The starting design is a 90-residue helical minibinder that rests mainly on its second and third helices against the target, a DUF5615 domain-containing protein from a Candidatus Pacearchaeota archaeon. All structures and outcomes here are computed predictions, untested by experiment.

Target sequence: MLKTKFLSDEDVDARLVKYLIKEGVDISYGEKGLNNSKLYSFACEENRAILTRDKDFLNTEFFSASNLPLILVLRIHPPELSKLKPKVLNFIKNLSEDKLRKTWELREEGAILVGT

Starting design: SEIERALRSASLEEARAFLRDVELAKRNVRKNADMVLVGLFAFLMQVGAPRAAYEMVERASEAPNKEEAVERAIRDIERAVRERIRELEA

Computed backbone of the complex, before any changes:
């Protein structure tokens, strides 16, 4: 079983993060006010996947080099905690090597691999 | 440069792919310099660049005119990638 560590962007509901910690996920908060490049750099240094609501991470207009950390972008609308908790935890608990170093969009219907 | 040294192991195919990434960055820096910076960090990790190259990109992220600083970093990377391509085609 993979024990992937996570770094949560500030735009993720703190109650979701607390729930994930309670369920045994190694997840920490990013500092308030970090821009996306600083968040990415810090996640790489700490060997942490990124949990975020920022759709900018879904945009393929930038360098198309491989994503070294896993990035999970939450796109469930409305962002009800009762929906988010089971879906996020299920994604994390079912991680496998083939999902690492990729960017995933988590919708109500499931996780979708983002291209490039 | 440190980027040029990191590119010594790149194949022609890889160098040409990097050049395409540089062209994407140039088109998009005015739209979102911060996400272009994410791409620059990803590039540096892929080529195994030394710490000094990362510090260059960090300085750009903190510059008063971030967009202009990122454009300069892109040009430095472009120069290195084009030089590598020239070496491989010689």
């Amino acid at each position: 079983m993979l024990k992937t560590k996570f770094l949560s962007d500030e735009d993720v509901d703190a109650r979701l993060v607390k729930y994930l910690i309670k369920e045994g996920v190694d997840i920490s908060y990013g500092e308030k006010g970090l821009n996306n490049s600083k968040l990415y750099s810090f996640a790489c240094e700490e060997n942490r996947a990124i949990l975020t609501r920022d759709k900018d991470f879904l945009n393929t207009e930038f360098f198309s080099a491989s994503n070294l950390p896993l990035i999970l972008v939450l796109r469930i609308h409305p962002p009800e905690l009762s929906k988010l908790k089971p879906k996020v935890l299920n994604f994390i608990k079912n991680l496998s090597e083939d999902k690492l170093r990729k960017t995933w969009e988590l919708r109500e219907e499931g996780a979708i691999l983002v291209g490039t | 440069s440190e980027i040029e040294r990191a590119l010594r192991s790149a194949s022609l195919e890889e160098a040409r792919a990097f050049l395409r990434d540089v062209e994407l960055a140039k088109r998009n820096v005015r739209k979102n310099a911060d996400m272009v910076l994410v791409g620059l960090f990803a590039f540096l990790m892929q080529v195994g660049a030394p710490r000094a190259a990362y510090e260059m990109v960090e300085r750009a992220s903190e510059a008063p005119n971030k967009e202009e600083a990122v454009e300069r970093a892109i040009r430095d990377i472009e120069r290195a990638v084009r030089e590598r391509i020239r070496e491989l085609e010689a």

The binder's third helix lies along the target from Asn35 to Cys44. Near its beginning, binder Asp34 hydrogen-bonds to target Asn36 and Ser37, while binder Met35 reaches target Phe57 and Phe62. The second helix meets the target loop from Glu61 to Ser64. Each mutant is built on and compared with the template, meaning the best design so far.

What does F41H/E62M do to the starting design?

Prediction: Binding is expected to be much stronger. In the third helix, His41 lies against target Tyr40 and Ser41 as phenylalanine did, and its smaller, polar ring may suit these hydroxyl-bearing neighbours. In the fourth helix, Glu62 had a salt bridge to target Lys38, whereas Met62 has no lasting contact. The contacts do not explain so large a gain, and neither mutation can be credited alone. This mutant becomes the template.

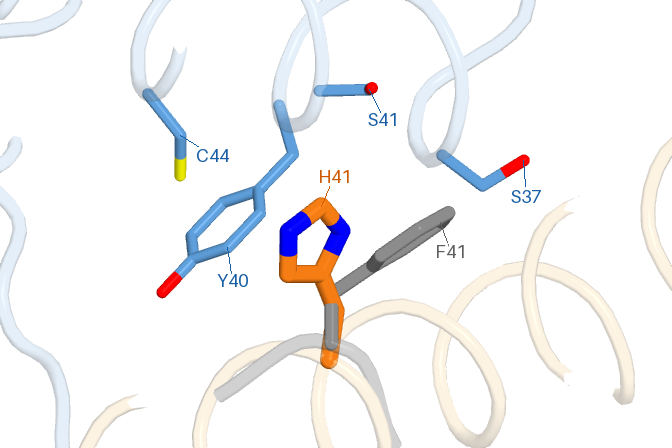
F41H beside target Ser37, Tyr40, Ser41 and Cys44, with the old side chain gray, the new one orange and the target's residues blue. The close-ups each come from a single predicted structure, whose polar contacts are dashed; the text counts only contacts that most of the models share.

How does L24K/V36T/K66M fare?

Prediction: Predicted binding is improved. Leu24 in the second helix rested on target Glu61, while Lys24 only grazes it and Thr60. Binder Arg27 gains a salt bridge to that glutamate, so a more positive surface may suit this spot. Before and after, position 36 in the third helix just brushes target Phe62, as position 66 in the fifth does target Asn35 and Ser37. All three mutations are carried forward, their separate contributions unknown.

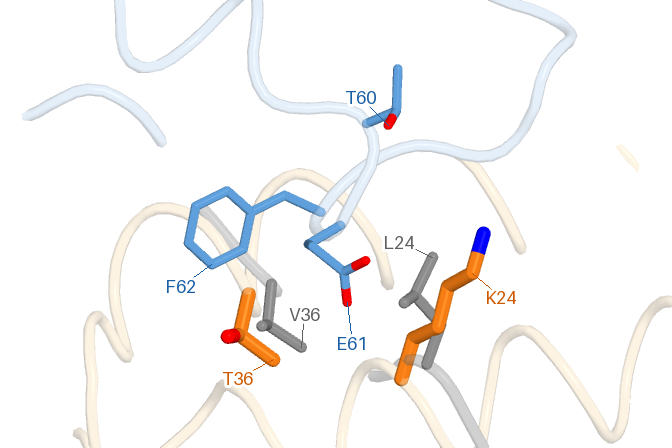
L24K and V36T with target Thr60, Glu61 and Phe62.

What happens with D34S/M66Y?

Prediction: Predicted binding is far weaker, and the template stays. Binder Asp34 hydrogen-bonded to the backbone of target Asn36 and Ser37 and to the Ser37 side chain. A carboxylate suits the exposed backbone amides at the start of a helix, and serine is shorter and uncharged. Tyrosine also adds bulk at the peripheral binder position 66. The mutant cannot be placed reliably on the target, so its new contacts are unknown.

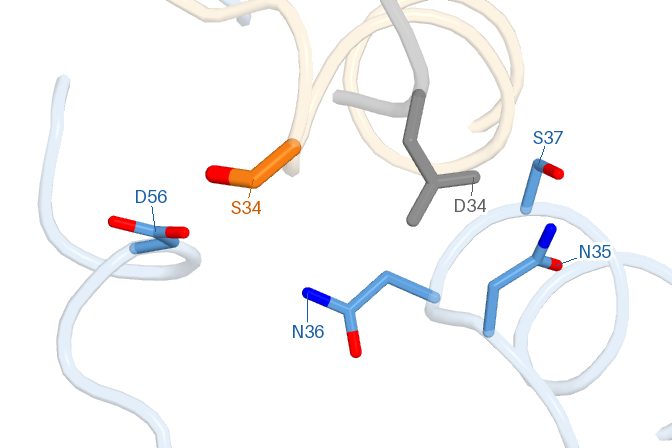
D34S laid onto the template's pose, with target Asn35, Asn36, Ser37 and Asp56.

What about R27H/D34N?

Prediction: The pair is expected to hurt badly, and no dependable pose emerges. Asparagine keeps the shape of binder Asp34 but lacks its charge. Histidine is shorter than binder Arg27 and mostly neutral, so it probably gives up the salt bridge to target Glu61. Either change could be responsible.

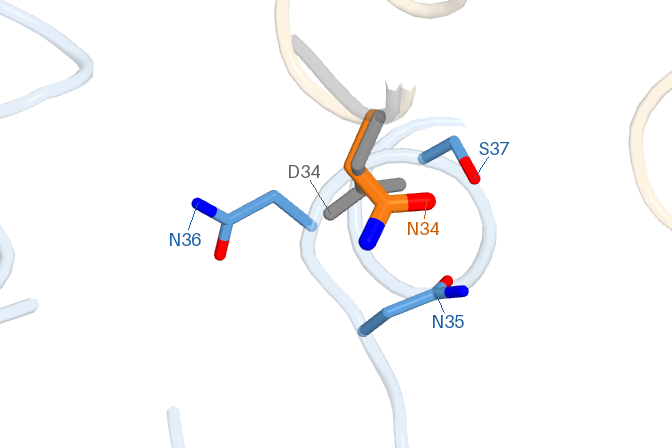
D34N overlaid on the template's pose, near target Asn35, Asn36 and Ser37.

How does M35Q/V38I compare with the template?

Prediction: Modelled binding is sharply reduced, leaving the binder's position uncertain. In the third helix, Met35 nestled among target Asn36, Asp56, Phe57, Phe62 and Phe63, while binder Val38 touched target Asn36, Ser37, Tyr40 and Phe63. Glutamine may be too polar for this aromatic patch, and isoleucine's extra carbon may crowd it.

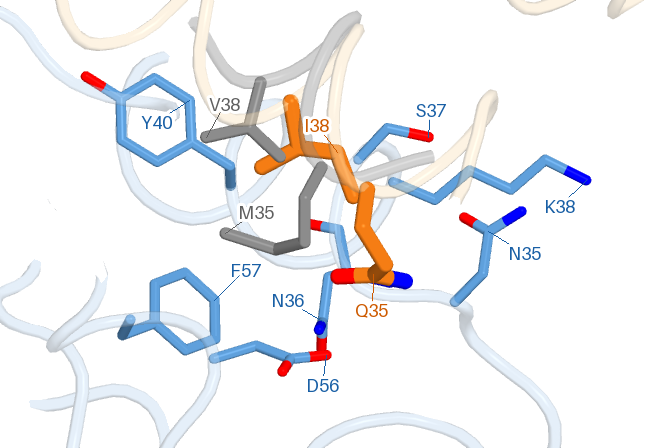
M35Q/V38I on the template's pose, with target Asn35, Asn36, Ser37, Lys38, Tyr40, Asp56 and Phe57.

What is the effect of D34N/V38A?

Prediction: It is predicted to impair binding severely. With no trustworthy structure, one can only infer that alanine leaves a gap where binder Val38 met target Tyr40 and Phe63, or that asparagine weakens the hydrogen bonds of binder Asp34. Both mutants carrying D34N fare poorly, though each has a second mutation.

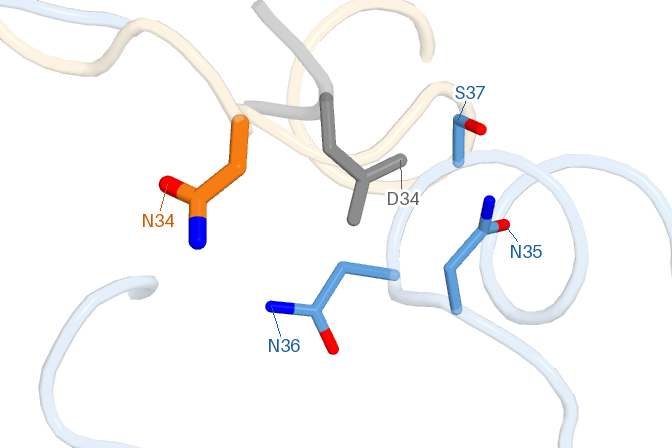
D34N superposed on the template's pose, beside target Asn35, Asn36 and Ser37.

Where does M35F/V38I lead?

Prediction: Computed binding is much weaker, with no convincing pose. Both binder positions stay hydrophobic, which suggests that shape matters too. A rigid ring may not fit between the target's phenylalanines as flexible Met35 does, although V38I could account for the loss both here and alongside M35Q.

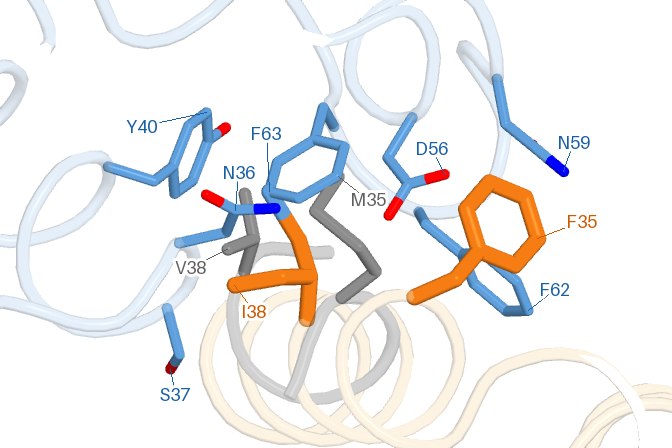
M35F/V38I with target Asn36, Ser37, Tyr40, Asp56, Asn59, Phe62 and Phe63.

What does K24R/N32Y do?

Prediction: Predicted binding is greatly reduced, and the new contacts are unresolved. Asn32, in the loop between the binder's second and third helices, hydrogen-bonded to target Asp56 and leaned on target Phe62. Tyrosine is probably too large to do the same. K24R keeps the positive charge near target Glu61 and looks milder, but is not tested alone.

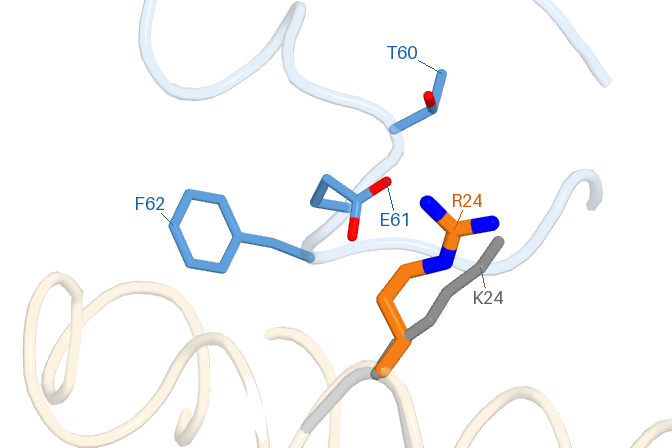
K24R laid onto the template's pose, with target Thr60, Glu61 and Phe62.

How does the design respond to D34P/H41W?

Prediction: These mutations are expected to hurt a great deal. Proline cannot make the side-chain hydrogen bonds of binder Asp34, and tryptophan needs more room than binder His41 against target Tyr40 and Ser41. Both explanations are inferences, since no clear binding arrangement is found.

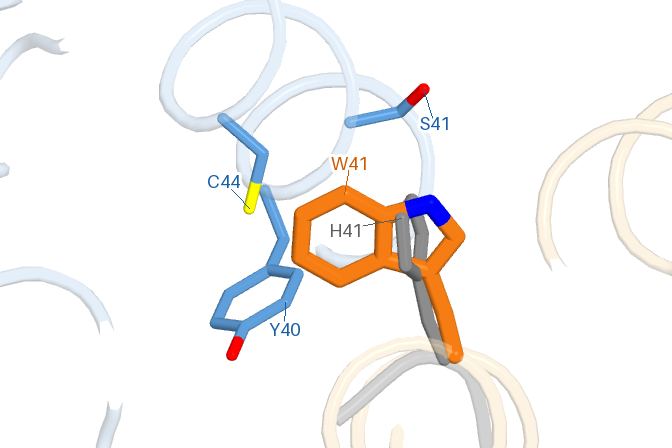
H41W on the template's pose, next to target Tyr40, Ser41 and Cys44.

And R27L/M35L/T36N?

Prediction: Binding is predicted to be far weaker, with no reliable placement. Leucine cannot replace the salt bridge from binder Arg27 to target Glu61, and its branched shape may fit the aromatic patch less well than binder Met35. Binder Thr36 only skimmed target Phe62, but asparagine there could make the helix less stable.

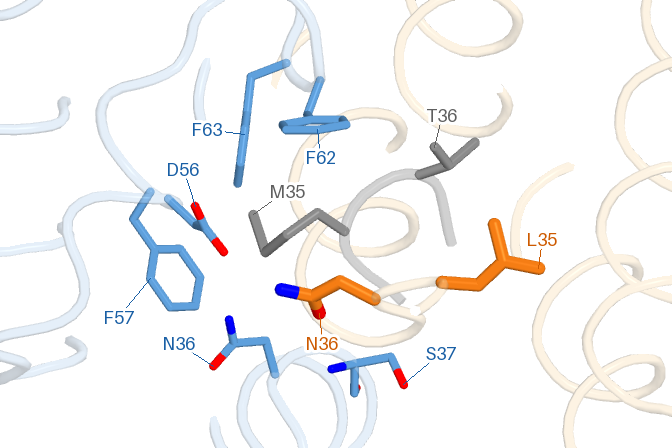
M35L and T36N overlaid on the template's pose, with target Asn36, Ser37, Asp56, Phe57, Phe62 and Phe63.

What comes of N32M/A42F?

Prediction: The combination is predicted to impair binding heavily, and its pose is unsettled. Methionine lacks the amide through which binder Asn32 could hydrogen-bond to target Asp56. Ala42 in the third helix lightly touched target Tyr40 and Leu68, and there may be no space for a phenyl ring.

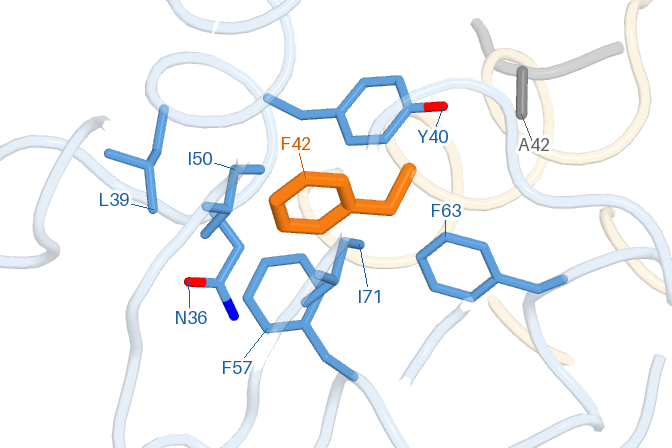
A42F on the template's pose, with target Asn36, Leu39, Tyr40, Ile50, Phe57, Phe63 and Ile71.

How do two tyrosines, N28Y/M35Y, fare?

Prediction: Predicted binding is strongly reduced. Asn28 in the second helix hydrogen-bonded to both the backbone and side chain of target Glu61 and lay against target Phe62. Tyrosine probably cannot reproduce that geometry, and a second one may overfill the site of binder Met35. There is no dependable complex in which to check this.

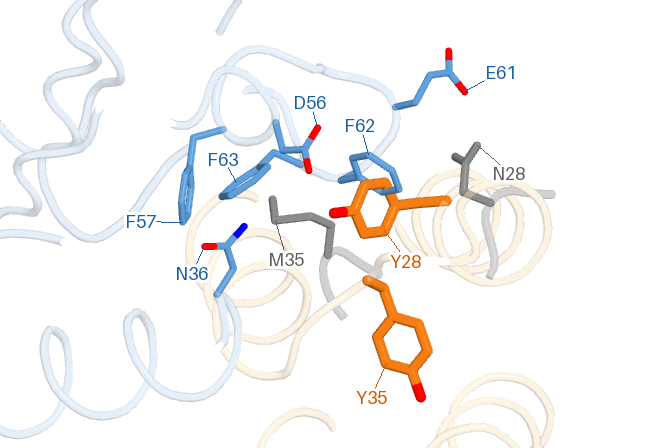
N28Y/M35Y superposed on the template's pose, with target Asn36, Asp56, Phe57, Glu61, Phe62 and Phe63.

What happens with F43R/M62E?

Prediction: This pair is expected to help. Phe43 in the third helix had no persistent target contact, and Arg43 just reaches target Ser64. Binder position 62 returns to glutamate without recovering its salt bridge. The other gains lie elsewhere: binder His41 and Tyr54 now meet target Cys44, and binder Met45 meets target Asn67. The binder may be seated a little differently, though the mutated residues' own contacts do not show why. This mutant becomes the template.

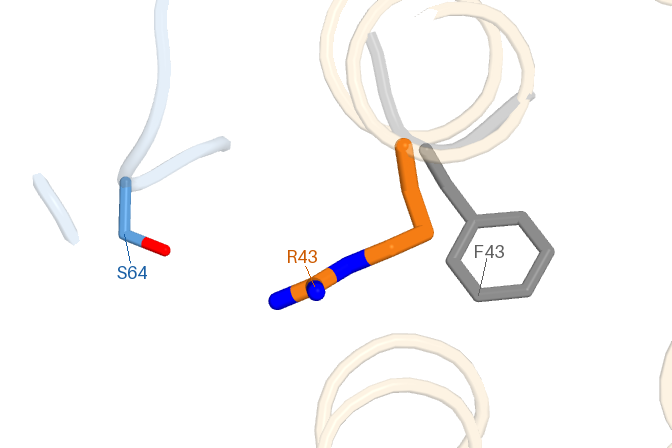
F43R with target Ser64.

What is the effect of H41L/Q46S?

Prediction: Predicted binding is essentially unchanged, so the template is kept. Binder Leu41 touches target Ser37 and Tyr40, where histidine touched Tyr40, Ser41 and Cys44. Further along the third helix, Ser46 drops glutamine's faint contacts with target Ala65 and Asn67. Binder Val57 picks up target Lys38, while binder Met45 and Tyr54 lose target Asn67 and Cys44, respectively. The gains and losses seem to cancel.

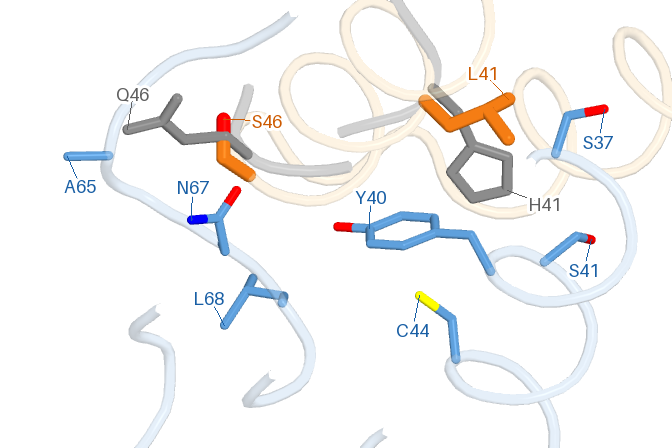
H41L/Q46S with target Ser37, Tyr40, Ser41, Cys44, Ala65, Asn67 and Leu68.

How does N28K/D34I compare?

Prediction: Modelled binding is much weaker, and no pose can be trusted. Isoleucine offers target Asn36 and Ser37 none of the side-chain hydrogen bonding of binder Asp34. Lysine complements the charge of target Glu61, but may be too long to replace the close bonds of binder Asn28.

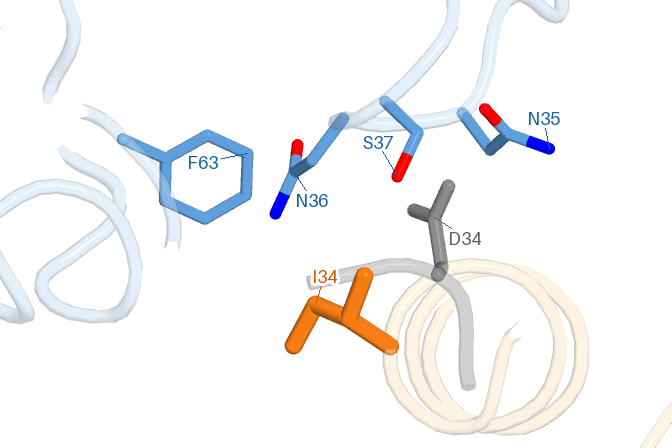
D34I with target Asn35, Asn36, Ser37 and Phe63.

What does V38Y/M45L/Y54H do?

Prediction: It is predicted to impair binding greatly, leaving the new interface undefined. Tyrosine plausibly overcrowds the site of binder Val38. The other mutations may also disturb the packing of binder Met45 against target Asn67, and of Tyr54 in the fourth helix against target Cys44 and Glu45.

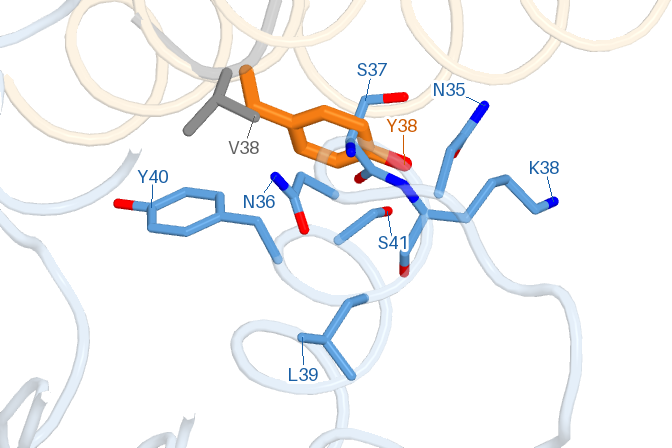
V38Y laid onto the template's pose, with target Asn35, Asn36, Ser37, Lys38, Leu39, Tyr40 and Ser41.

The best design overall is the template produced by F43R/M62E. It differs from the start by L24K/V36T/F41H/F43R/K66M, its predicted binding is much stronger, and its interface is modelled with confidence.

Final design: SEIERALRSASLEEARAFLRDVEKAKRNVRKNADMTLVGLHARLMQVGAPRAAYEMVERASEAPNMEEAVERAIRDIERAVRERIRELEA

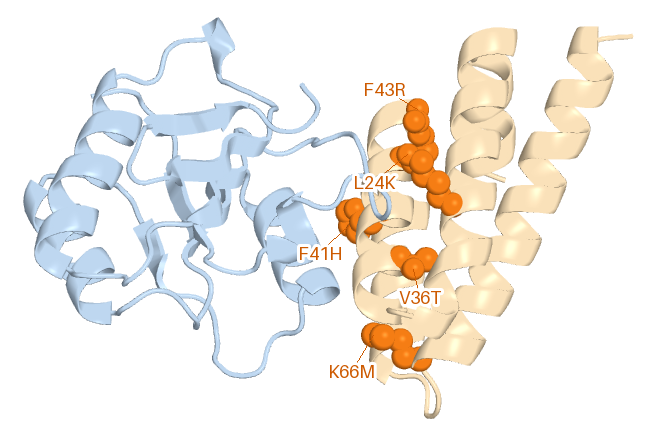
The final complex, with the target pale blue, the binder pale orange and side chains that differ from the start as orange spheres.

Against this target, the predictions favor a closely fitted core on the binder: aspartate at 34 to bond with target Asn36 and Ser37, flexible methionine at 35 for the target's phenylalanines, and compact valine at 38 beside target Tyr40. Around it, binder Asn28 and Asn32 supply short hydrogen-bonding side chains for target Glu61 and Asp56, while binder Arg27 and Glu58 pair with target Glu61 and Lys38. Binder His41, Ala42, Met45 and Tyr54 extend the packing, and position 41 appears to accept leucine too.

The predictions argue against replacing binder Asp34, Met35 or Val38, even with similar residues, against giving up the polar contacts of binder Arg27, Asn28 and Asn32, and against larger rings at binder positions 41 and 42. Because these mutations always come in combinations, the case is firmest at 34, 35 and 38, where several different replacements all accompany large predicted losses.